Q: The target is the non-heme iron oxygenase ferredoxin subunit from a Candidatus Heimdallarchaeota archaeon, possibly just one domain of it: MKEKILMSTLKLCSVSEIPDNDVKTFKIENKDIAVFKVEGKFYAIDRLCTHLKGNLAKGKLDGKTIKCPLHGSVFSLKTGELLRPPGTVAGWFKKAKNTHIYKTSVKDGLLYIEIKE

The starting binder is a nanobody, numbered sequentially along its chain: QVQLVESGGGLVQAGGSLRLSCAASGSISSINNMGWYRQAPGKQREVVATSSTPRFTKYADSVKGRFTISRDNDKNTVDLQMNNLKPEDTADYYCRAIVWAGRNSFKSYWGQGTQVTVSS

The predicted pose of the binder on its target:
Amino acid sequence: MKEKILMSTLKLCSVSEIPDNDVKTFKIENKDIAVFKVEGKFYAIDRLCTHLKGNLAKGKLDGKTIKCPLHGSVFSLKTGELLRPPGTVAGWFKKAKNTHIYKTSVKDGLLYIEIKE
Amino acid sequence: QVQLVESGGGLVQAGGSLRLSCAASGSISSINNMGWYRQAPGKQREVVATSSTPRFTKYADSVKGRFTISRDNDKNTVDLQMNNLKPEDTADYYCRAIVWAGRNSFKSYWGQGTQVTVSS
């Protein structure tokens, strides 16, 4: 039994189109993805925070972590793991979950993403 | 807008070969990825092989070594050479193009499908 029925590899952009410590967003079918460049490497995650859909592309980037600008959930860019929950009051009303990450690769100066559908 | 037309399906005995072809027309310069998918009766549609731009190819484990995807950029076609066919390869085969739709967006277009039946 195969767990990955639909898989696509897509060319996103030239690697130079994303400055270091910066982000670019993409819409792929029903997915909304933020791609961060940190120390020359690329990390792709769902753009909307799992808490209350804060825009992670507008969050605080610190090393390989991203802090949601809405209520302060912090996620690992490498694993998608929730490293810090939203602020105490907001976390009381709704818990944040790990975010989904997407595999990226670079070939001939071009950035690619793998999308499981 | 991209239109996709599949051809090459049919009935073949186990161990035989077929070559599927998919011709793309319309806004073909915006095509990012093309591939072949299949759906057997009562099952979910599954990936068979894909070819991204430039020349990244991927195959489902069940077809690796037997099927070969190829793109002809001059003819705007993607073909699937299917060798050593097995009854479990019986399915409707669909061509898919994933297309750059502007504003960092992508969309899929599908062909109508071509039936492959592998008899034992």

A: Every structure and outcome here is a prediction, and none rests on measured binding.

Q: The first mutant swaps the binder's lysine 58 to tyrosine in CDR2 and tryptophan 100 to tyrosine in CDR3. What happens?

A: Predicted affinity is higher, so this becomes the baseline, the design to beat. Position 58 trades a salt bridge with target Glu114 for contact with target Met7. Trp100 only grazes target Leu12, and Tyr100 has no consistent partner. In the binder's framework, Tyr37 gains a hydrogen bond to the target's Met7 backbone, and Trp110 meets target Leu6. Neither swap can take the credit alone.

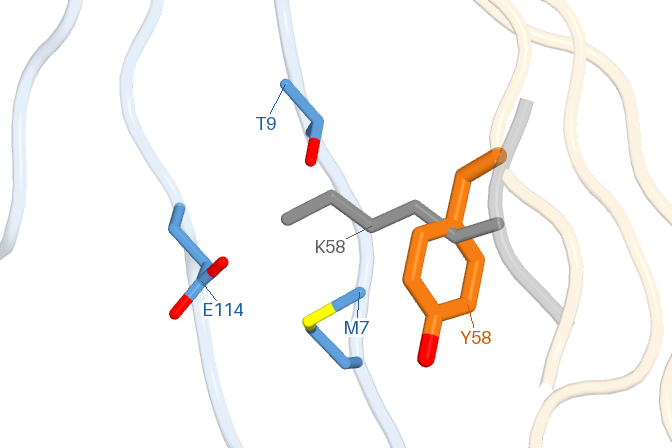
Lysine 58 to tyrosine near target Met7, Thr9 and Glu114, with the old side chain gray, the new one orange and target residues blue. Only one of the repeated predictions is pictured each time, with dashes for its possible hydrogen bonds; the description keeps to bonds found in a majority of the models.

Q: What about proline 54 to phenylalanine, in CDR2?

A: It ranks lower. Proline rests against target Leu110, whereas the ring lies against target Lys11 and Tyr112, and binder Ser52 loses its hydrogen bond to the target's Thr9 backbone. The extra bulk, or the loss of proline's rigidity, may shift the loop.

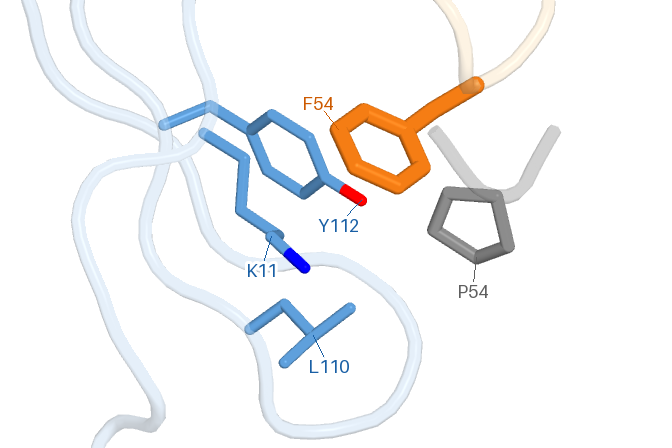
Proline 54 to phenylalanine, with target Lys11, Leu110 and Tyr112.

Q: And arginine 55 to glutamate, in the same loop?

A: This mutant ranks higher and becomes the baseline. Arginine hardly reaches target Lys107, while glutamate settles against it, and binder Asn32 in CDR1 gains contact with target Leu10 and Lys11. A negative charge probably suits the neighboring lysine better than a positive one, though no salt bridge appears in this model.

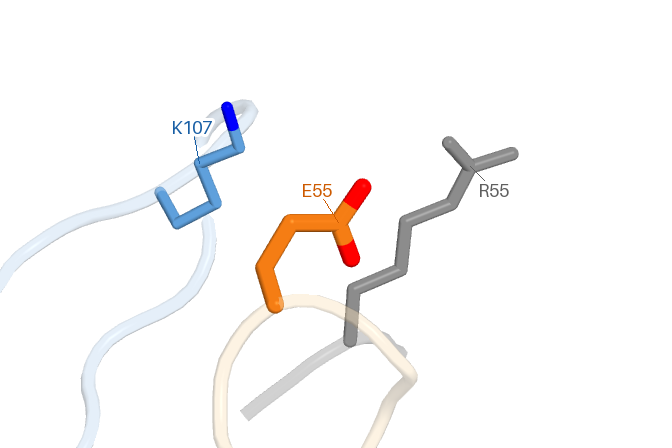
Arginine 55 to glutamate beside target Lys107, with the old binder overlaid on the new pose.

Q: How do phenylalanine 106 to proline and serine 108 to asparagine fare together in CDR3?

A: They rank far lower, and the binder cannot be placed reliably. In the baseline, Phe106 nestles against target Leu12 and Ile28 while its backbone pairs with target Lys27 and Glu29, and Ser108 hydrogen-bonds to that glutamate. Proline lacks both the ring's aromatic surface and a backbone NH, so it plausibly breaks this arrangement, but the asparagine may contribute.

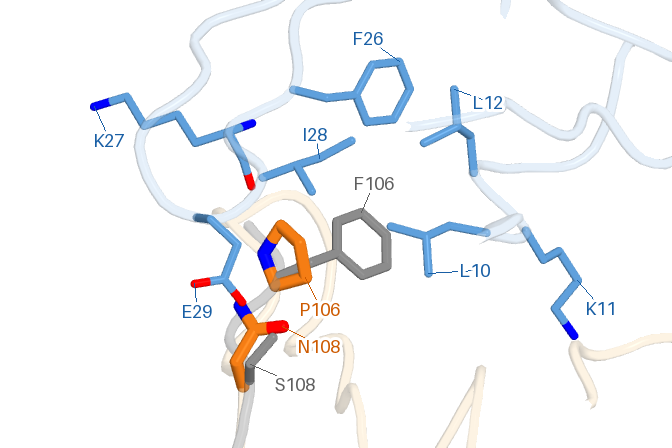
Phenylalanine 106 to proline and serine 108 to asparagine, overlaid on the earlier pose near target Leu12, Lys27, Ile28 and Glu29.

Q: Suppose CDR3 takes serine 105 to arginine and phenylalanine 106 to glutamate?

A: Predicted affinity is far lower, again without a trustworthy pose. Glutamate would put a charge against the hydrophobic target residues Leu12 and Ile28. Arginine would bring a positive charge near target Lys27, which the serine only brushes. Either could be damaging.

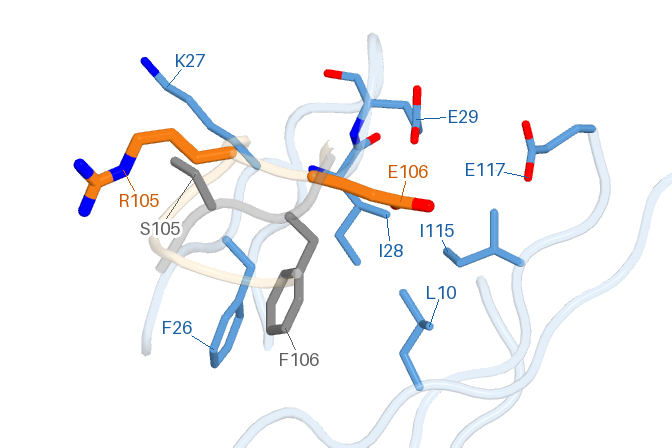
Serine 105 to arginine and phenylalanine 106 to glutamate, overlaid on the earlier pose near target Leu10, Lys27, Ile28 and Glu29.

Q: What of glutamate 55 to leucine with serine 105 to asparagine?

A: The pair ranks lower. Leu55 still lies against target Lys107, Asn105 makes fuller contact with target Lys27, and framework Gln44 reaches target Ile5. Losing the negative charge beside Lys107 is a plausible cost, although the two swaps are not separated.

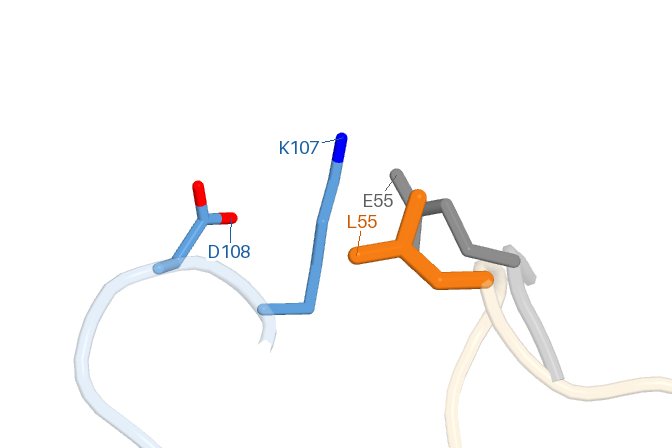
Glutamate 55 to leucine, with target Lys107 and Asp108.

Q: And serine 108 to asparagine by itself?

A: Predicted affinity is lower. The binder's backbone hydrogen bond to target Glu29 survives, but asparagine merely leans on the glutamate where serine's hydroxyl bonds to it. That lost bond is the likely cost. Since this mutant keeps a pose, the earlier collapse probably owes more to Pro106.

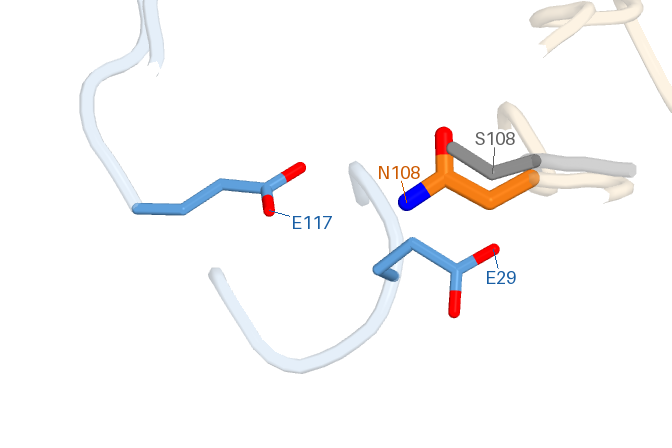
Serine 108 to asparagine, with target Glu29 and Glu117.

Q: How about serine 105 to asparagine with serine 108 to leucine?

A: That ranks lower too. Asn105 scarcely meets target Lys27. Leu108 keeps the backbone bond but loses the side-chain one, setting a greasy group against target Glu29 and Glu117, probably a poor match. Contacts also shift elsewhere: binder Glu55 gains a salt bridge to target Lys107, while binder Tyr37 and Tyr58 let go of target Met7. The blame cannot be assigned to one swap.

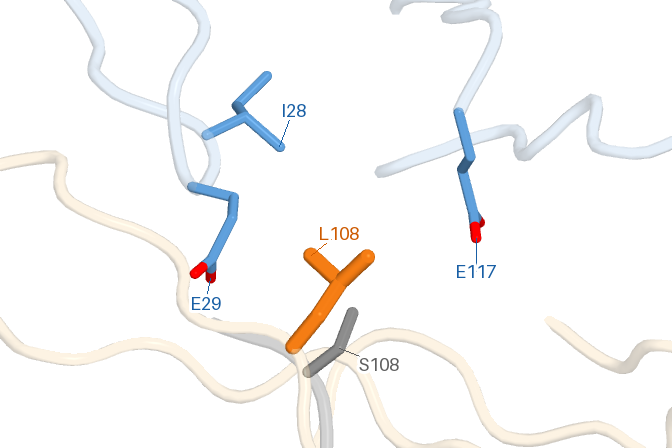
Serine 108 to leucine, with target Ile28, Glu29 and Glu117.

Q: What does isoleucine 98 to leucine do in CDR3?

A: It lowers predicted affinity. Both side chains contact target Leu10, and binder Thr50 even gains a hydrogen bond to target Ser8, so the contacts do not explain it. Isoleucine's branching near the backbone may simply fit better.

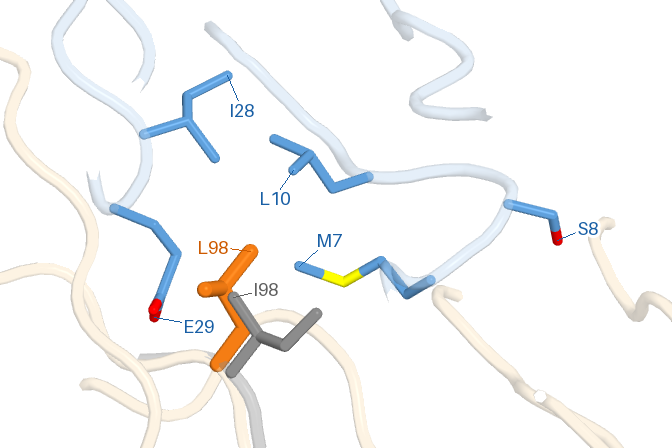
Isoleucine 98 to leucine, with target Ser8, Leu10 and Ile28.

Q: And phenylalanine 56 to aspartate, in CDR2?

A: The mutant ranks lower. The ring covers target Thr9, Lys107 and Tyr112, while aspartate offers only a salt bridge to Lys107. Binder Asn32 also loses contact with target Leu10. An exposed charge pair apparently cannot replace that broad packing.

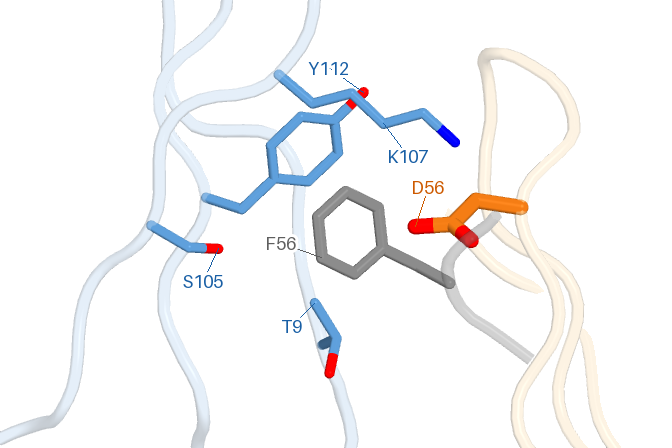
Phenylalanine 56 to aspartate, with target Thr9, Lys107 and Tyr112.

Q: What happens with serine 105 to glycine?

A: Predicted affinity is lower. Neither residue does more than skim target Lys27, but the binder's neighboring Asn104 loses its backbone pairing with Lys27, its hydrogen bond to the target's Thr25 backbone and its contact with target Phe26. Glycine's flexibility may loosen this stretch of CDR3.

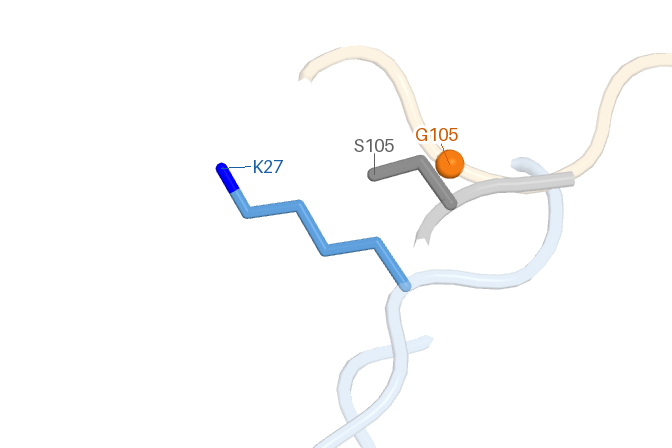
Serine 105 to glycine, beside target Lys27.

Q: What if tyrosine 58 to lysine restores the original residue?

A: It ranks about the same, so tyrosine stays. The salt bridge to target Glu114 returns in place of the contact with target Met7, and framework Tyr37 and Val47 pick up target Ser8 and Leu6, respectively. This hints that Tyr100 matters to the first mutant's gain, though its contacts do not show how, and the baseline has since changed.

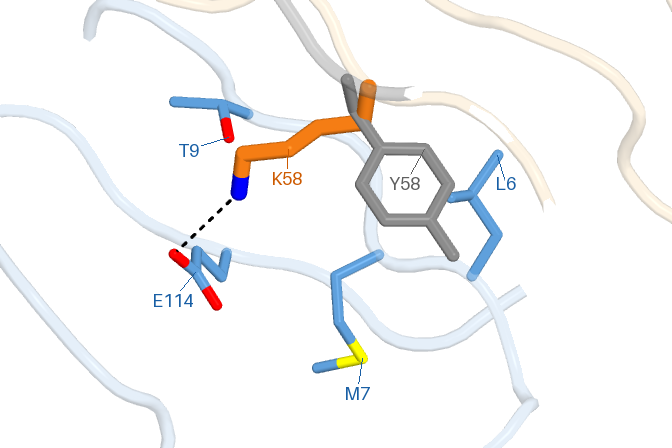
Tyrosine 58 to lysine, with target Leu6, Met7, Thr9 and Glu114.

Q: How does serine 52 to leucine fare in CDR2?

A: Predicted affinity is higher, making this the new baseline. Serine's hydrogen bond to the target's Thr9 backbone gives way to leucine lying across target Thr9, Leu10 and Tyr112. Binder Thr50 replaces Tyr37 in bonding to the target's Met7 backbone, and binder Glu55 forms a salt bridge with target Lys107. Binder Asn32 and Phe56 lose packing against target Lys11 and Lys107, respectively. Covering this largely nonpolar patch seems to outweigh the losses.

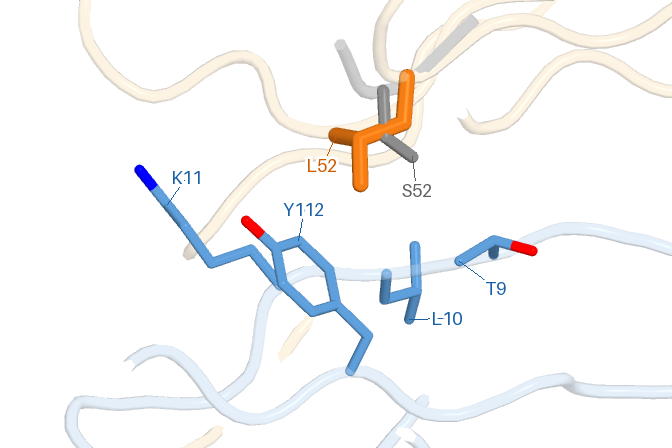
Serine 52 to leucine, with target Thr9, Leu10, Lys11 and Tyr112.

Q: And asparagine 104 to glycine, in CDR3?

A: Predicted affinity is essentially unchanged, and the swap is not kept. Contacts with target Thr25 and Phe26 disappear, but the backbone pairing with target Lys27 holds, and binder Tyr37 reaches target Glu117. Together with the glycine mutant at 105, this suggests that the pairing matters more than the asparagine side chain.

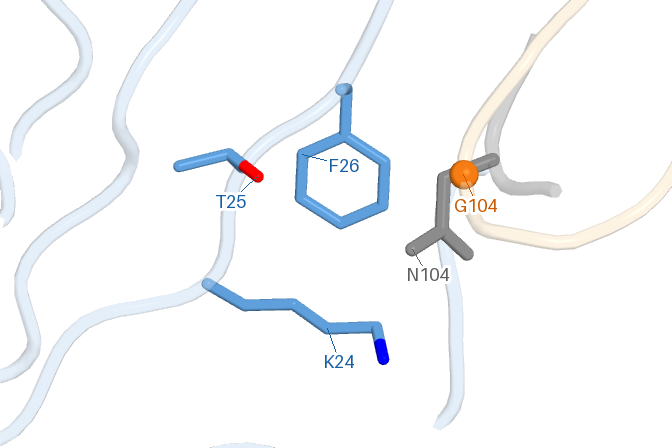
Asparagine 104 to glycine, with target Lys24, Thr25 and Phe26.

Q: What about serine 105 to threonine?

A: It ranks level with the baseline, which keeps serine. Threonine sits more closely against target Lys27, while binder Glu55 loses its packing against target Lys107. Unlike glycine, this similar side chain leaves binder Asn104's contacts intact.

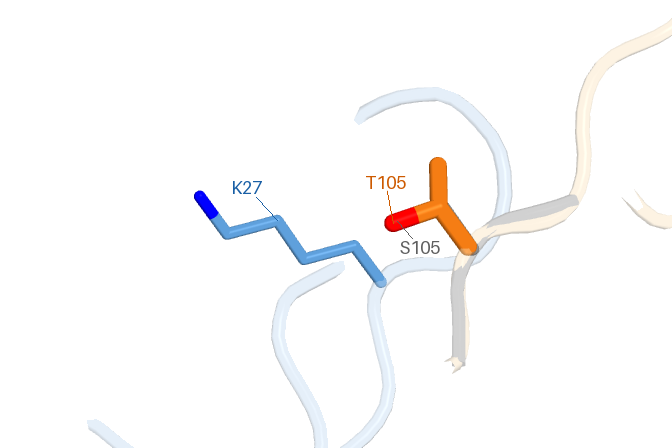
Serine 105 to threonine, beside target Lys27.

Q: And tyrosine 58 to arginine?

A: There is no clear change in rank, so the baseline stands. Arginine replaces packing against target Met7 with hydrogen bonds to that residue's backbone and to target Thr9, plus a salt bridge to target Glu114. However, binder Thr50 loses its own bond to Met7, and binder Leu52 slips off target Leu10. The gains and losses may cancel.

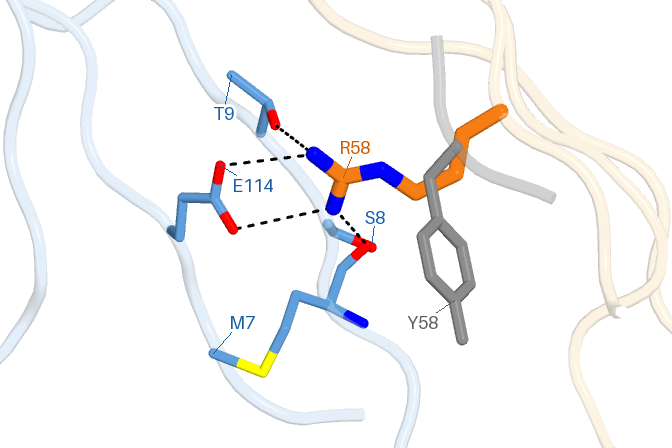
Tyrosine 58 to arginine, with target Met7, Ser8, Thr9 and Glu114.

Q: What does proline 54 to alanine do?

A: Predicted affinity stays about where it is, and proline remains. In this baseline, neither residue makes lasting contact with the target. Alanine being tolerated suggests that phenylalanine's trouble here is bulk more than lost rigidity.

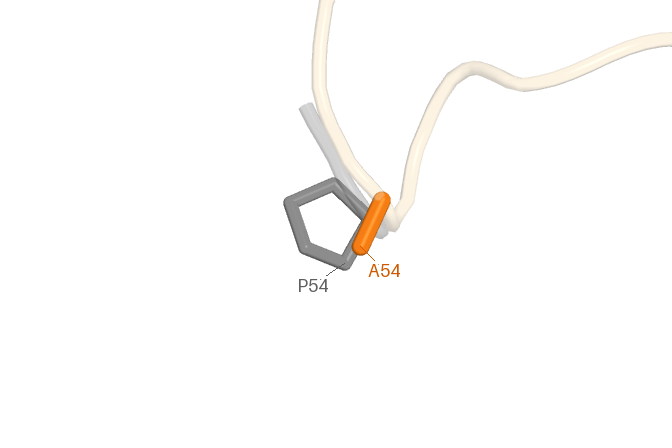
Proline 54 to alanine, with no target residue near enough to draw.

Q: How about tyrosine 58 to leucine?

A: It ranks much the same and is not adopted. Leucine contacts target Thr9 instead of Met7. Among other shifts, binder Thr50 loses its bond to the target's Met7 backbone, and binder Arg96 gains one to target Ser8. Position 58 seems able to use several nearby partners equally well.

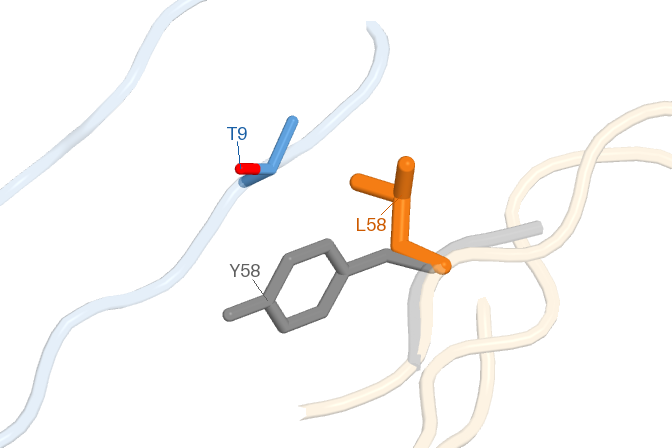
Tyrosine 58 to leucine beside target Thr9, with the old binder overlaid on the new pose.

Q: Which design comes out best overall?

A: The one carrying serine 52 to leucine, arginine 55 to glutamate, lysine 58 to tyrosine and tryptophan 100 to tyrosine. It ranks far higher than the start, and its interface is predicted with confidence.

Its sequence is: QVQLVESGGGLVQAGGSLRLSCAASGSISSINNMGWYRQAPGKQREVVATSLTPEFTYYADSVKGRFTISRDNDKNTVDLQMNNLKPEDTADYYCRAIVYAGRNSFKSYWGQGTQVTVSS

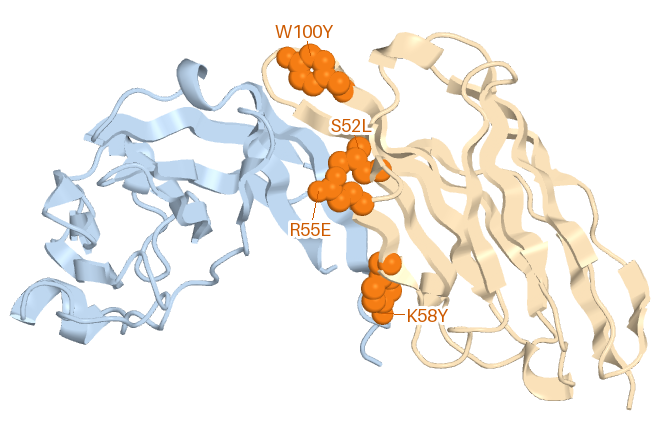
The final complex, with the target pale blue, the binder pale orange and side chains that differ from the start as orange spheres.

Q: What does this target want from a binder?

A: The predictions favor a CDR3 whose backbone, at binder positions 104 and 106, pairs with target Lys27 and Glu29. Around that pairing they favor phenylalanine at 106 against target Leu12 and Ile28, isoleucine at 98 against target Leu10, serine or threonine at 105, and serine's small hydroxyl at 108 for target Glu29. The binder's Arg96 forms salt bridges with target Glu29 and Glu117, and its Asn32 and Asn33 bond to the target backbone at Lys11 and Thr9, though none of these three is varied.

In CDR2, they favor leucine at 52 and phenylalanine at 56 over target Thr9 and Tyr112, with glutamate at 55 beside target Lys107. Binder position 58 accepts tyrosine, lysine, arginine or leucine, and the side chain at 104 appears dispensable.

They weigh against a bulky ring at binder position 54, aspartate at 56, leucine at 98, glycine at 105 and larger replacements for the serine at 108. The steepest predicted losses come from the double swaps that put proline or glutamate at 106, so that phenylalanine is the residue to preserve first.